# Side chains at a minibinder's interface with the trehalose operon repressor

The target was the trehalose operon repressor from Streptococcus: MTEGGLIQKVQGRGSMVLKQEILNFPVSGLTSYQELTNVLQLSTKTDVVSLDMITVNSSLSHLTGFEPYSKVWKVVRTRSIDGKVSVVDTDYLAVDVVPELTTAIAEKSIYEYLENKLGLDIAYAQKEITVEPTNREERELMQSKDDYLVLIKSRVYLGDTQQFQYTESKHKIDKFRFVDFARRKHSL

The starting minibinder had this sequence: GPVYFDLEYAGIPVKAVREGRRLSIAYRSLRGIPTFVRLRIPEDADAEEVIRLVMFLLVIIDRQFNQ

Predicted complex (target, then binder):
């Protein structure tokens, strides 16, 4: 057991304590999004831009991992922090697993609904994070002038290894200043 | 060679490995979901920068599970 700090194990390197200044959040003690929001004194709101049931075509199948011709919910939501849209989430949820999905559910917590109402055995998630060019729709939804955004692609699986969700979460690059700090050799 | 990080986030063990520009992270989210993350990072990021990035990403990712 470590002494409650961050540990780096490389070629005999010792323990390291992480300091975080941009979001001003402690490394330990964070337990949920709402706790993070409270610590940062941020106000958040979720808006559903669209909710549709669609059939997976070949292009979408390659993107999401869902089988062609299967049906999925496509949910587009914006997340506002202090009145500014900072995140655009696009979720694809297998209709076979999630037979009903409403705007009211999507405005609250989809995962709470999946776990508490549907009783899904959500087993694991795989995520990939990249920096991508911002398109016109994203500029409009996020009111962003940035040429790039941070994209988090996620695939989420049930206990039987069935993928039931694919998500694209798009973040303004200024919210990822710590990705930028990895490149800030800013001493002059 | 690979660089390993054995970290802790909100009392939860976090394992990360860096191979050049590739960073992989494994942890259990605050909702209890085993989560595996891959990304590319700058080649010149040092260990402290990687740790800070990992912690920030876990906060953002857990946000997704609570929405």
């Amino acid at each position: 057991m470590t002494e409650g700090g961050l540990i780096q194990k490389v070629q005999g390197r010792g323990s390291m304590v992480l300091k975080q200044e941009i979001l001003n959040f402690p490394v330990s003690g964070l337990t949920s999004y709402q706790e993070l929001t409270n610590v940062l004194q941020l106000s958040t709101k979720t808006d559903v831009v669209s909710l549709d049931m669609i059939t997976v075509n070949s292009s979408l199948s390659h993107l999401t991992g869902f089988e062609p011709y299967s049906k999925v919910w496509k949910v587009v939501r914006t997340r506002s922090i202090d009145g500014k849209v900072s995140v655009v989430d696009t979720d694809y949820l297998a209709v076979d697993v999630v037979p009903e999905l409403t705007t009211a559910i999507a405005e609250k917590s989809i995962y709470e609904y999946l776990e508490n109402k549907l009783g899904l055995d959500i087993a694991y998630a795989q995520k990939e994070i990249t920096v991508e060019p911002t398109n016109r729709e994203e500029r409009e939804l996020m009111q962003s002038k940035d040429d790039y955004l941070v994209l988090i692609k996620s695939r989420v699986y049930l206990g039987d290894t069935q993928q039931f969700q694919y998500t694209e979460s798009k973040h303004k690059i200024d919210k990822f200043r710590f990705v930028d700090f990895a490149r800030r050799k800013h001493s002059l | 060679g690979p660089v390993y990080f054995d970290l802790e986030y909100a009392g939860i063990p976090v394992k990360a490995v860096r191979e050049g520009r590739r960073l992989s992270i494994a942890y259990r989210s605050l909702r209890g979901i085993p989560t595996f993350v891959r990304l590319r990072i700058p080649e010149d990021a040092d260990a402290e920068e990687v740790i800070r990035l990992v912690m920030f990403l876990l906060v953002i990712i857990d946000r997704q599970f609570n929405q």

All structures and outcomes came from computer prediction, and none was measured in a laboratory.

## The loop at position 31 and the binder's strands

The first mutant, R31H, made the modelled interaction much weaker than that of the starting design, which served as the reference. Arg31, in a binder loop, had formed a salt bridge with the target's Glu115. With histidine there, the binder could not be placed reliably. Histidine is shorter and mostly uncharged at neutral pH, so it probably could not maintain the bridge.

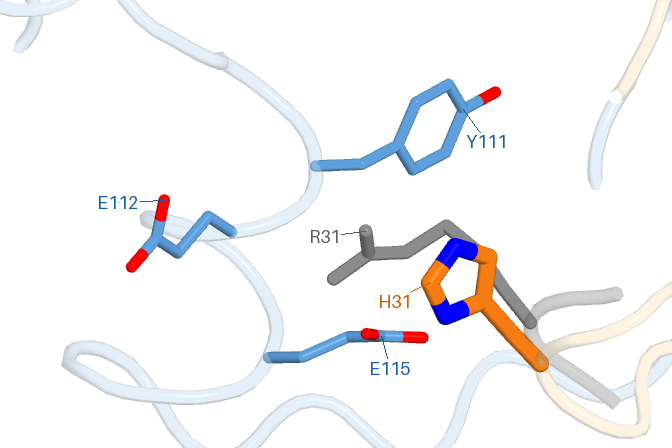
R31H overlaid on the reference pose near target Tyr111, Glu112 and Glu115, with the old side chain gray, the new one orange and target residues blue. Each close-up shows one of several predicted models, with close polar atoms joined by dashes; the description keeps to bonds found in a majority of the models.

Pairing R31M with R52G also weakened the modelled interaction greatly and left the binding geometry uncertain. Methionine kept some of arginine's length but offered no charge to the target's Glu115. Arg52, in the binder's helix, had only grazed target Phe181, although glycine can destabilize a helix. Either substitution could have contributed.

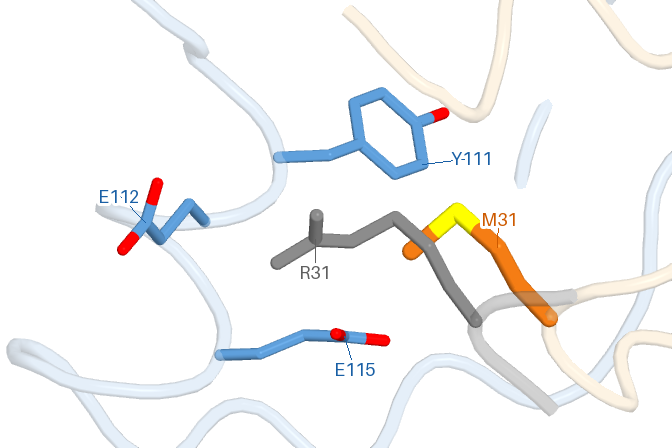
R31M beside the target's Tyr111, Glu112 and Glu115.

With D6I and T35I, the modelled interaction became far weaker. Asp6, in the binder's first strand, had been in marginal contact with target Gln8, while Thr35, in the fourth strand, had rested against target Lys127. Both polar side chains became hydrophobic, but no dependable complex emerged to show which change mattered.

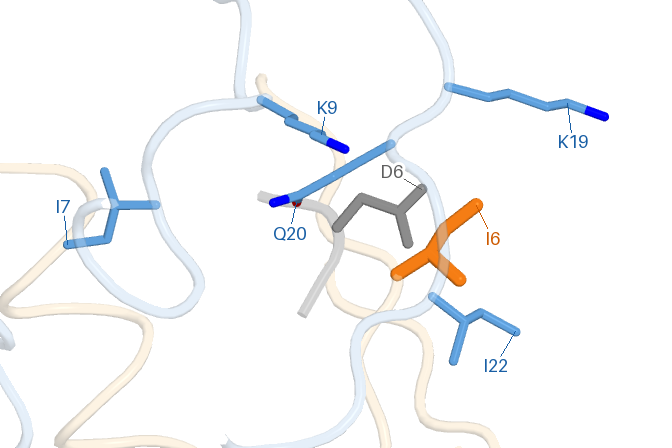
D6I with target residues Ile7, Lys9, Lys19, Gln20 and Ile22.

## The C-terminus and the pairing strand

Q67W made the modelled interaction much stronger, and this mutant became the reference. The binder's terminal Gln67 had touched and hydrogen-bonded to target Arg79. Tryptophan gave up that bond but lay against target Thr44, Arg79 and Val87, keeping the backbone hydrogen bond to target Ile110. Its broad ring probably buried more surface, and such rings stack well against arginine. The binder also shifted: its Asn66 gained a backbone hydrogen bond to target Ser109, and its Glu49 lost a salt bridge with target Lys185.

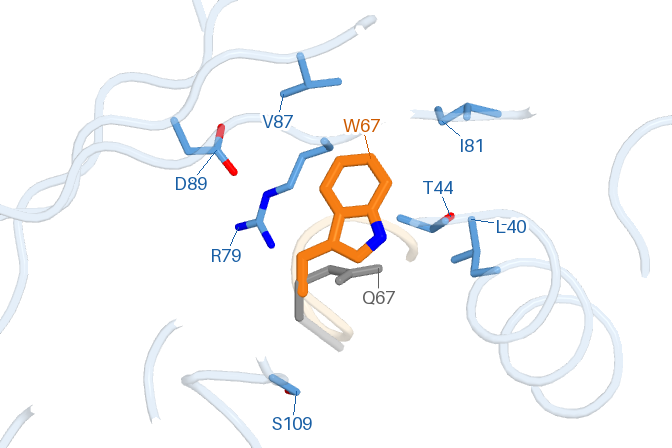
Q67W among target residues including Thr44, Arg79, Val87 and Asp89.

A mutant combining Y4E, E8D, R21N and V37F had a far weaker modelled interaction. Of the binder residues replaced, Tyr4 had made no consistent contact, and Glu8 and Arg21 had only brushed the target. Val37, however, had sat against target Lys127 and Ile129, within the fourth strand, whose backbone paired with a target strand. A bulky ring might have disrupted that pairing, but with four substitutions and no trustworthy placement, the cause stayed open.

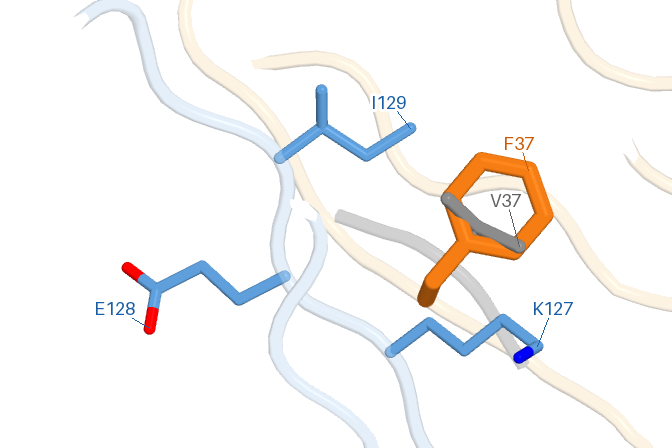
V37F overlaid on the reference pose beside target Lys127, Glu128 and Ile129.

Together, A10L and N66S strengthened the modelled interaction, and both were carried into the new reference. Binder position 10, in a loop, had no lasting target contact as alanine or leucine. At the end of the helix, Ser66 made the same backbone hydrogen bond to target Ser109 as Asn66 had. The binder moved on the target, but these contacts did not explain the gain.

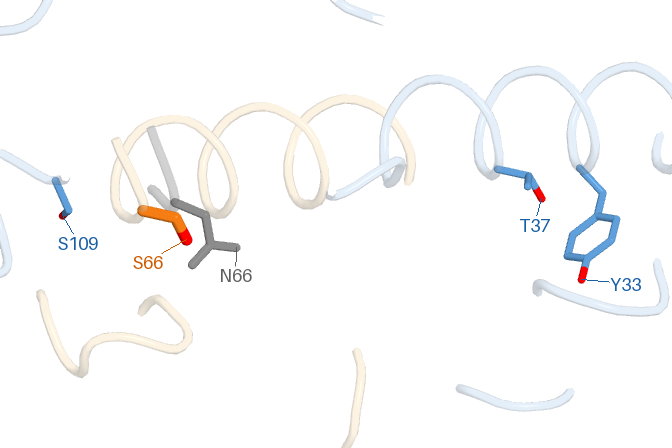
N66S near the target's Tyr33, Thr37 and Ser109.

W67R alone left the modelled interaction much weaker. In the reference, the binder's Trp67 had contacted target Arg79 and Val87 and made a backbone hydrogen bond to target Arg77. In a shifted complex, arginine retained contact with target Arg79 and the backbone bond to target Ile110, but lost Val87 and Arg77 as partners. It also brought its positive charge close to that of Arg79, so uncompensated repulsion plausibly added to the loss of packing.

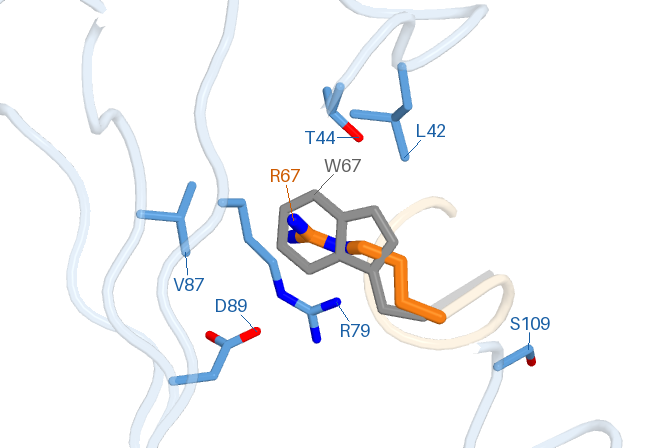
W67R with surrounding target residues, including Arg79, Val87 and Asp89.

## The loop, the pairing strand and the helix face

Tested by itself, R31M sharply weakened the modelled interaction. The binder's Arg31 had lain against target Tyr111 and Glu115 while forming its salt bridge with the latter, and the methionine mutant had no well-defined placement. This isolated the effect of position 31 and suggested that a long, flexible side chain was not enough without arginine's charged tip.

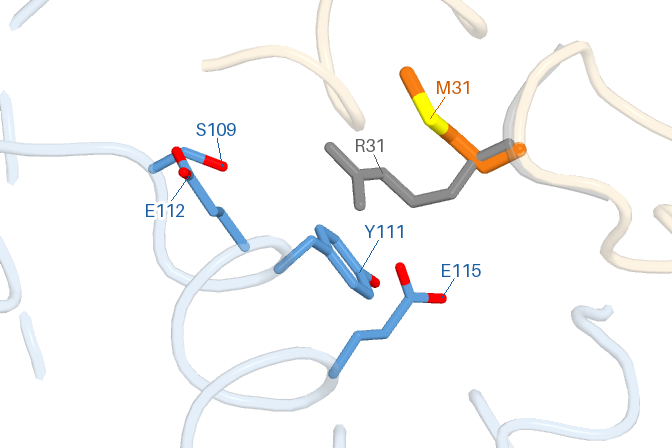
R31M overlaid on the reference pose near target Ser109, Tyr111, Glu112 and Glu115.

F36Y and L39F, both in the binder's pairing strand, gave a much weaker modelled interaction. Phe36 had leaned on target Tyr124 and shared backbone hydrogen bonds with target Ala125 and Lys127, while Leu39 had contacted target Ile129. The added hydroxyl or the larger ring might have crowded the paired strands, although the predicted complex was too uncertain to show this.

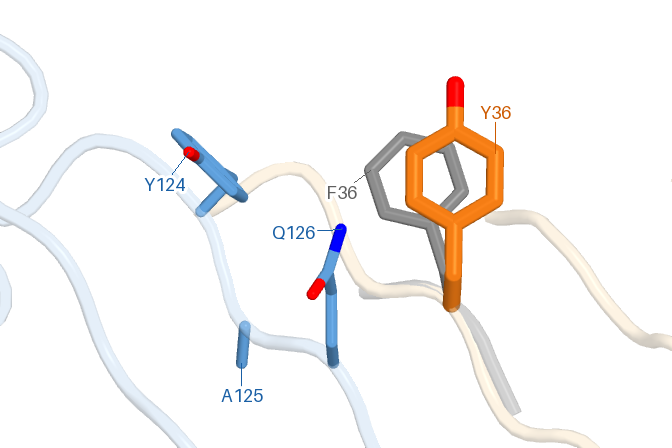
F36Y overlaid on the reference pose alongside target Tyr124, Ala125 and Gln126.

The helix substitutions R52W and R63S weakened the modelled interaction severely, leaving no reliable arrangement of the two chains. The binder's Arg52 had touched target Phe181 near the like-charged Lys185, and its Arg63 had contacted target Val39 and hydrogen-bonded to that residue's backbone. Any relief of repulsion was apparently outweighed by tryptophan's bulk, the loss of the Arg63 contacts, or both.

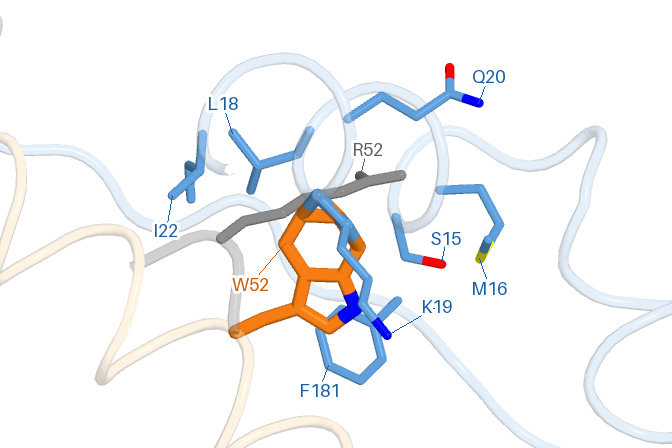
R52W with target residues including Met16, Leu18, Ile22 and Phe181.

When L39F was made alone, the modelled interaction was again far weaker. The binder's Leu39 had nestled against target Ile129, whereas the mutant found no convincing position. This substitution was therefore sufficient for a large loss, and the effect of F36Y remained unknown. Since leucine and phenylalanine are both hydrophobic, size or shape was the likely problem.

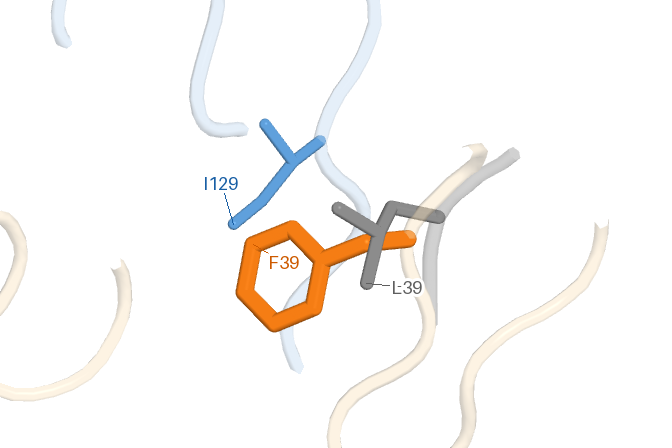
L39F overlaid on the reference pose next to target Ile129.

Combining R31E, E48Q, L57F and I60F produced a much weaker modelled interaction, with no dependable geometry. Glutamate at binder position 31 put a negative charge where arginine had paired with target Glu115. In the binder's helix, Leu57 had contacted target Ile129 and Phe176, and Ile60 had also met Phe176, while Glu48 had no stable partner on the target. Repulsion and crowding were both plausible, but could not be separated.

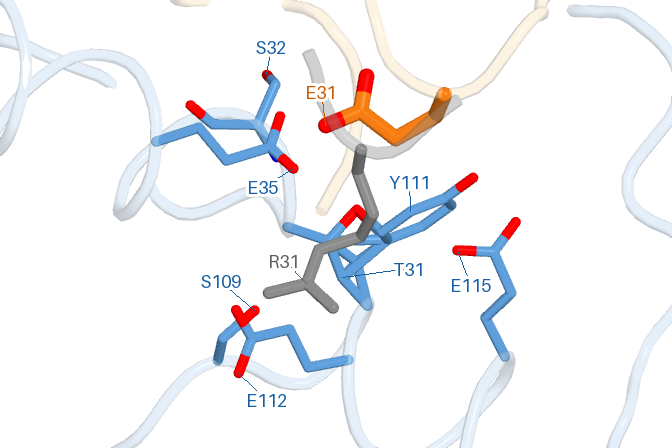
R31E with target residues including Tyr111, Glu112 and Glu115.

The mutant carrying F5Y, R31S, F56R and L57M likewise weakened the modelled interaction greatly, and its placement was unresolved. The binder's Phe5 had made no regular target contact. Serine could not replace the salt bridge of binder Arg31, and arginine put a positive charge where binder Phe56 had rested on target Lys175 and Phe176. Methionine reshaped the side chain that had met target Ile129 and Phe176. No single substitution could be blamed.

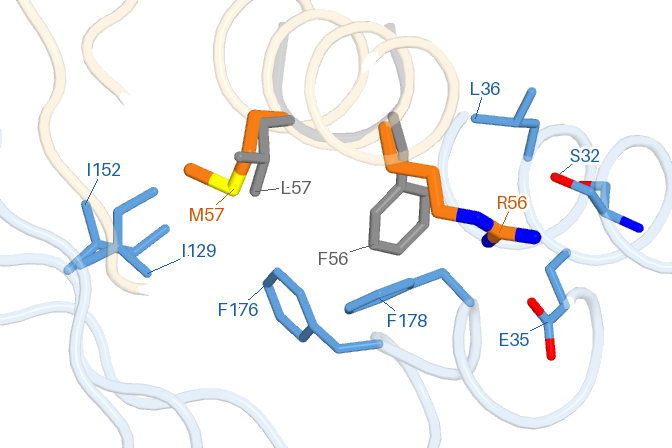
F56R and L57M overlaid on the reference pose near target residues including Leu36, Ile129, Phe176 and Phe178.

## Charged contacts and neighbouring hydrophobic surfaces

P34E, R63S, Q64E and W67R together made the modelled interaction stronger, and the mutant became the reference. Unlike proline, the binder's Glu34 had a backbone NH to donate, and it added a backbone hydrogen bond with target Ala123 to the existing one with Ala125. Binder Glu64 exchanged glutamine's hydrogen bonds to target Lys127 and Ser169 for a salt bridge with Lys127. Binder Arg67 remained near target Arg79, but now formed a salt bridge with target Asp89, hydrogen-bonded to target Ser169 and kept the backbone bonds to target Arg77 and Ile110.

As the binder shifted, its Arg38 gained a salt bridge with target Glu128. Its Ser63 and Val59 no longer engaged target Val39, and its Phe36 lost packing against target Tyr124. W67R had been harmful alone, and R63S had belonged to a losing pair. The new setting may have let arginine reach partners that offset its repulsion, but the gain belonged to the four substitutions as a group.

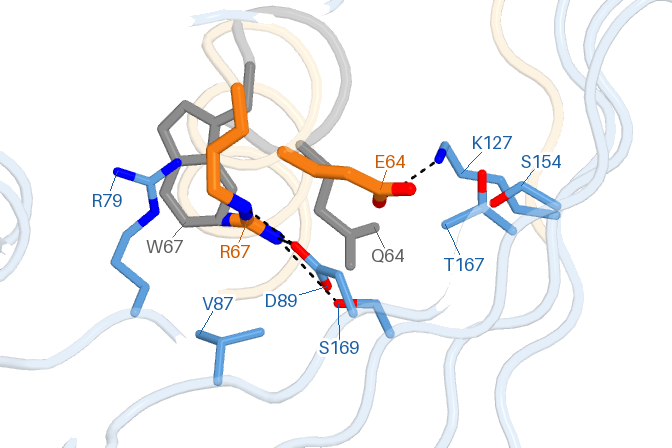
W67R and Q64E among target residues including Arg79, Asp89, Lys127 and Ser169.

With E8F, E34D, R40Y and L53M, the modelled interaction became much weaker. In the binder, Asp34 preserved the contacts of Glu34, position 8 still lacked a consistent target partner, and position 40 still only skimmed target Ile129. The binder shifted, and its Met53 and Phe56 even gained contact with target Phe178. The contacts did not account for the loss.

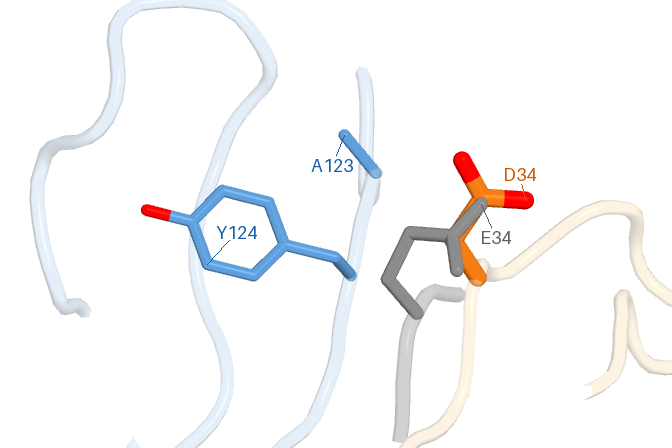
E34D beside the target's Ala123 and Tyr124.

F56N caused a large weakening of the modelled interaction. Phe56, on the binder's helix, had fitted against target Leu36 and Phe176, and without it no credible complex was predicted. Small, polar asparagine probably could not cover this hydrophobic surface.

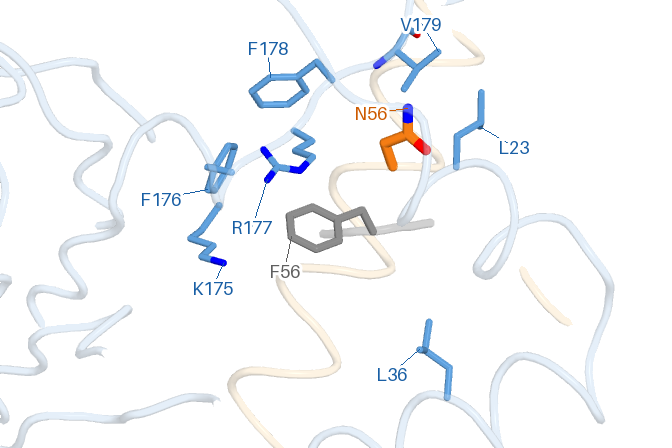
F56N with target residues including Leu36, Lys175, Phe176 and Phe178.

## The interface as a whole

The best design, with a far stronger modelled interaction than the start, was this one: GPVYFDLEYLGIPVKAVREGRRLSIAYRSLRGIETFVRLRIPEDADAEEVIRLVMFLLVIIDSEFSR

It differed from the starting design by A10L, P34E, R63S, Q64E, N66S and Q67R, and its interface was predicted with confidence.

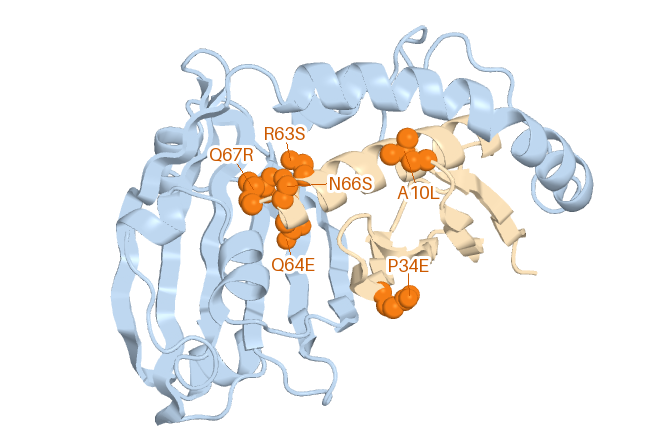
The whole final complex, with the target pale blue, the binder pale orange and side chains that differ from the start as orange spheres.

The predictions favored a binder whose residues 34 to 38 paired backbone to backbone with the target strand running from Ala123 to Ile129. Along that binder strand, Val37 and Leu39 supplied aliphatic packing against target Ile129, and Arg38 met target Glu128. They also favored arginine at binder position 31, which finally bridged to target Glu112 and Glu115; every mutant that replaced it fared much worse. On the helix, they favored a large hydrophobic residue at 56, with Phe56 covering target Leu36 and Phe176 and Leu57 packed alongside.

At the binder's C-terminus, the preference depended on context. Tryptophan at 67 helped by itself, whereas arginine was favored only in a combination that included Glu64 and in which it reached target Asp89. The changes to avoid, on the clearest predicted evidence, were removing the charge at 31, enlarging Leu39 to phenylalanine, making position 56 small and polar, and placing a positive charge beside target Arg79 without a compensating partner.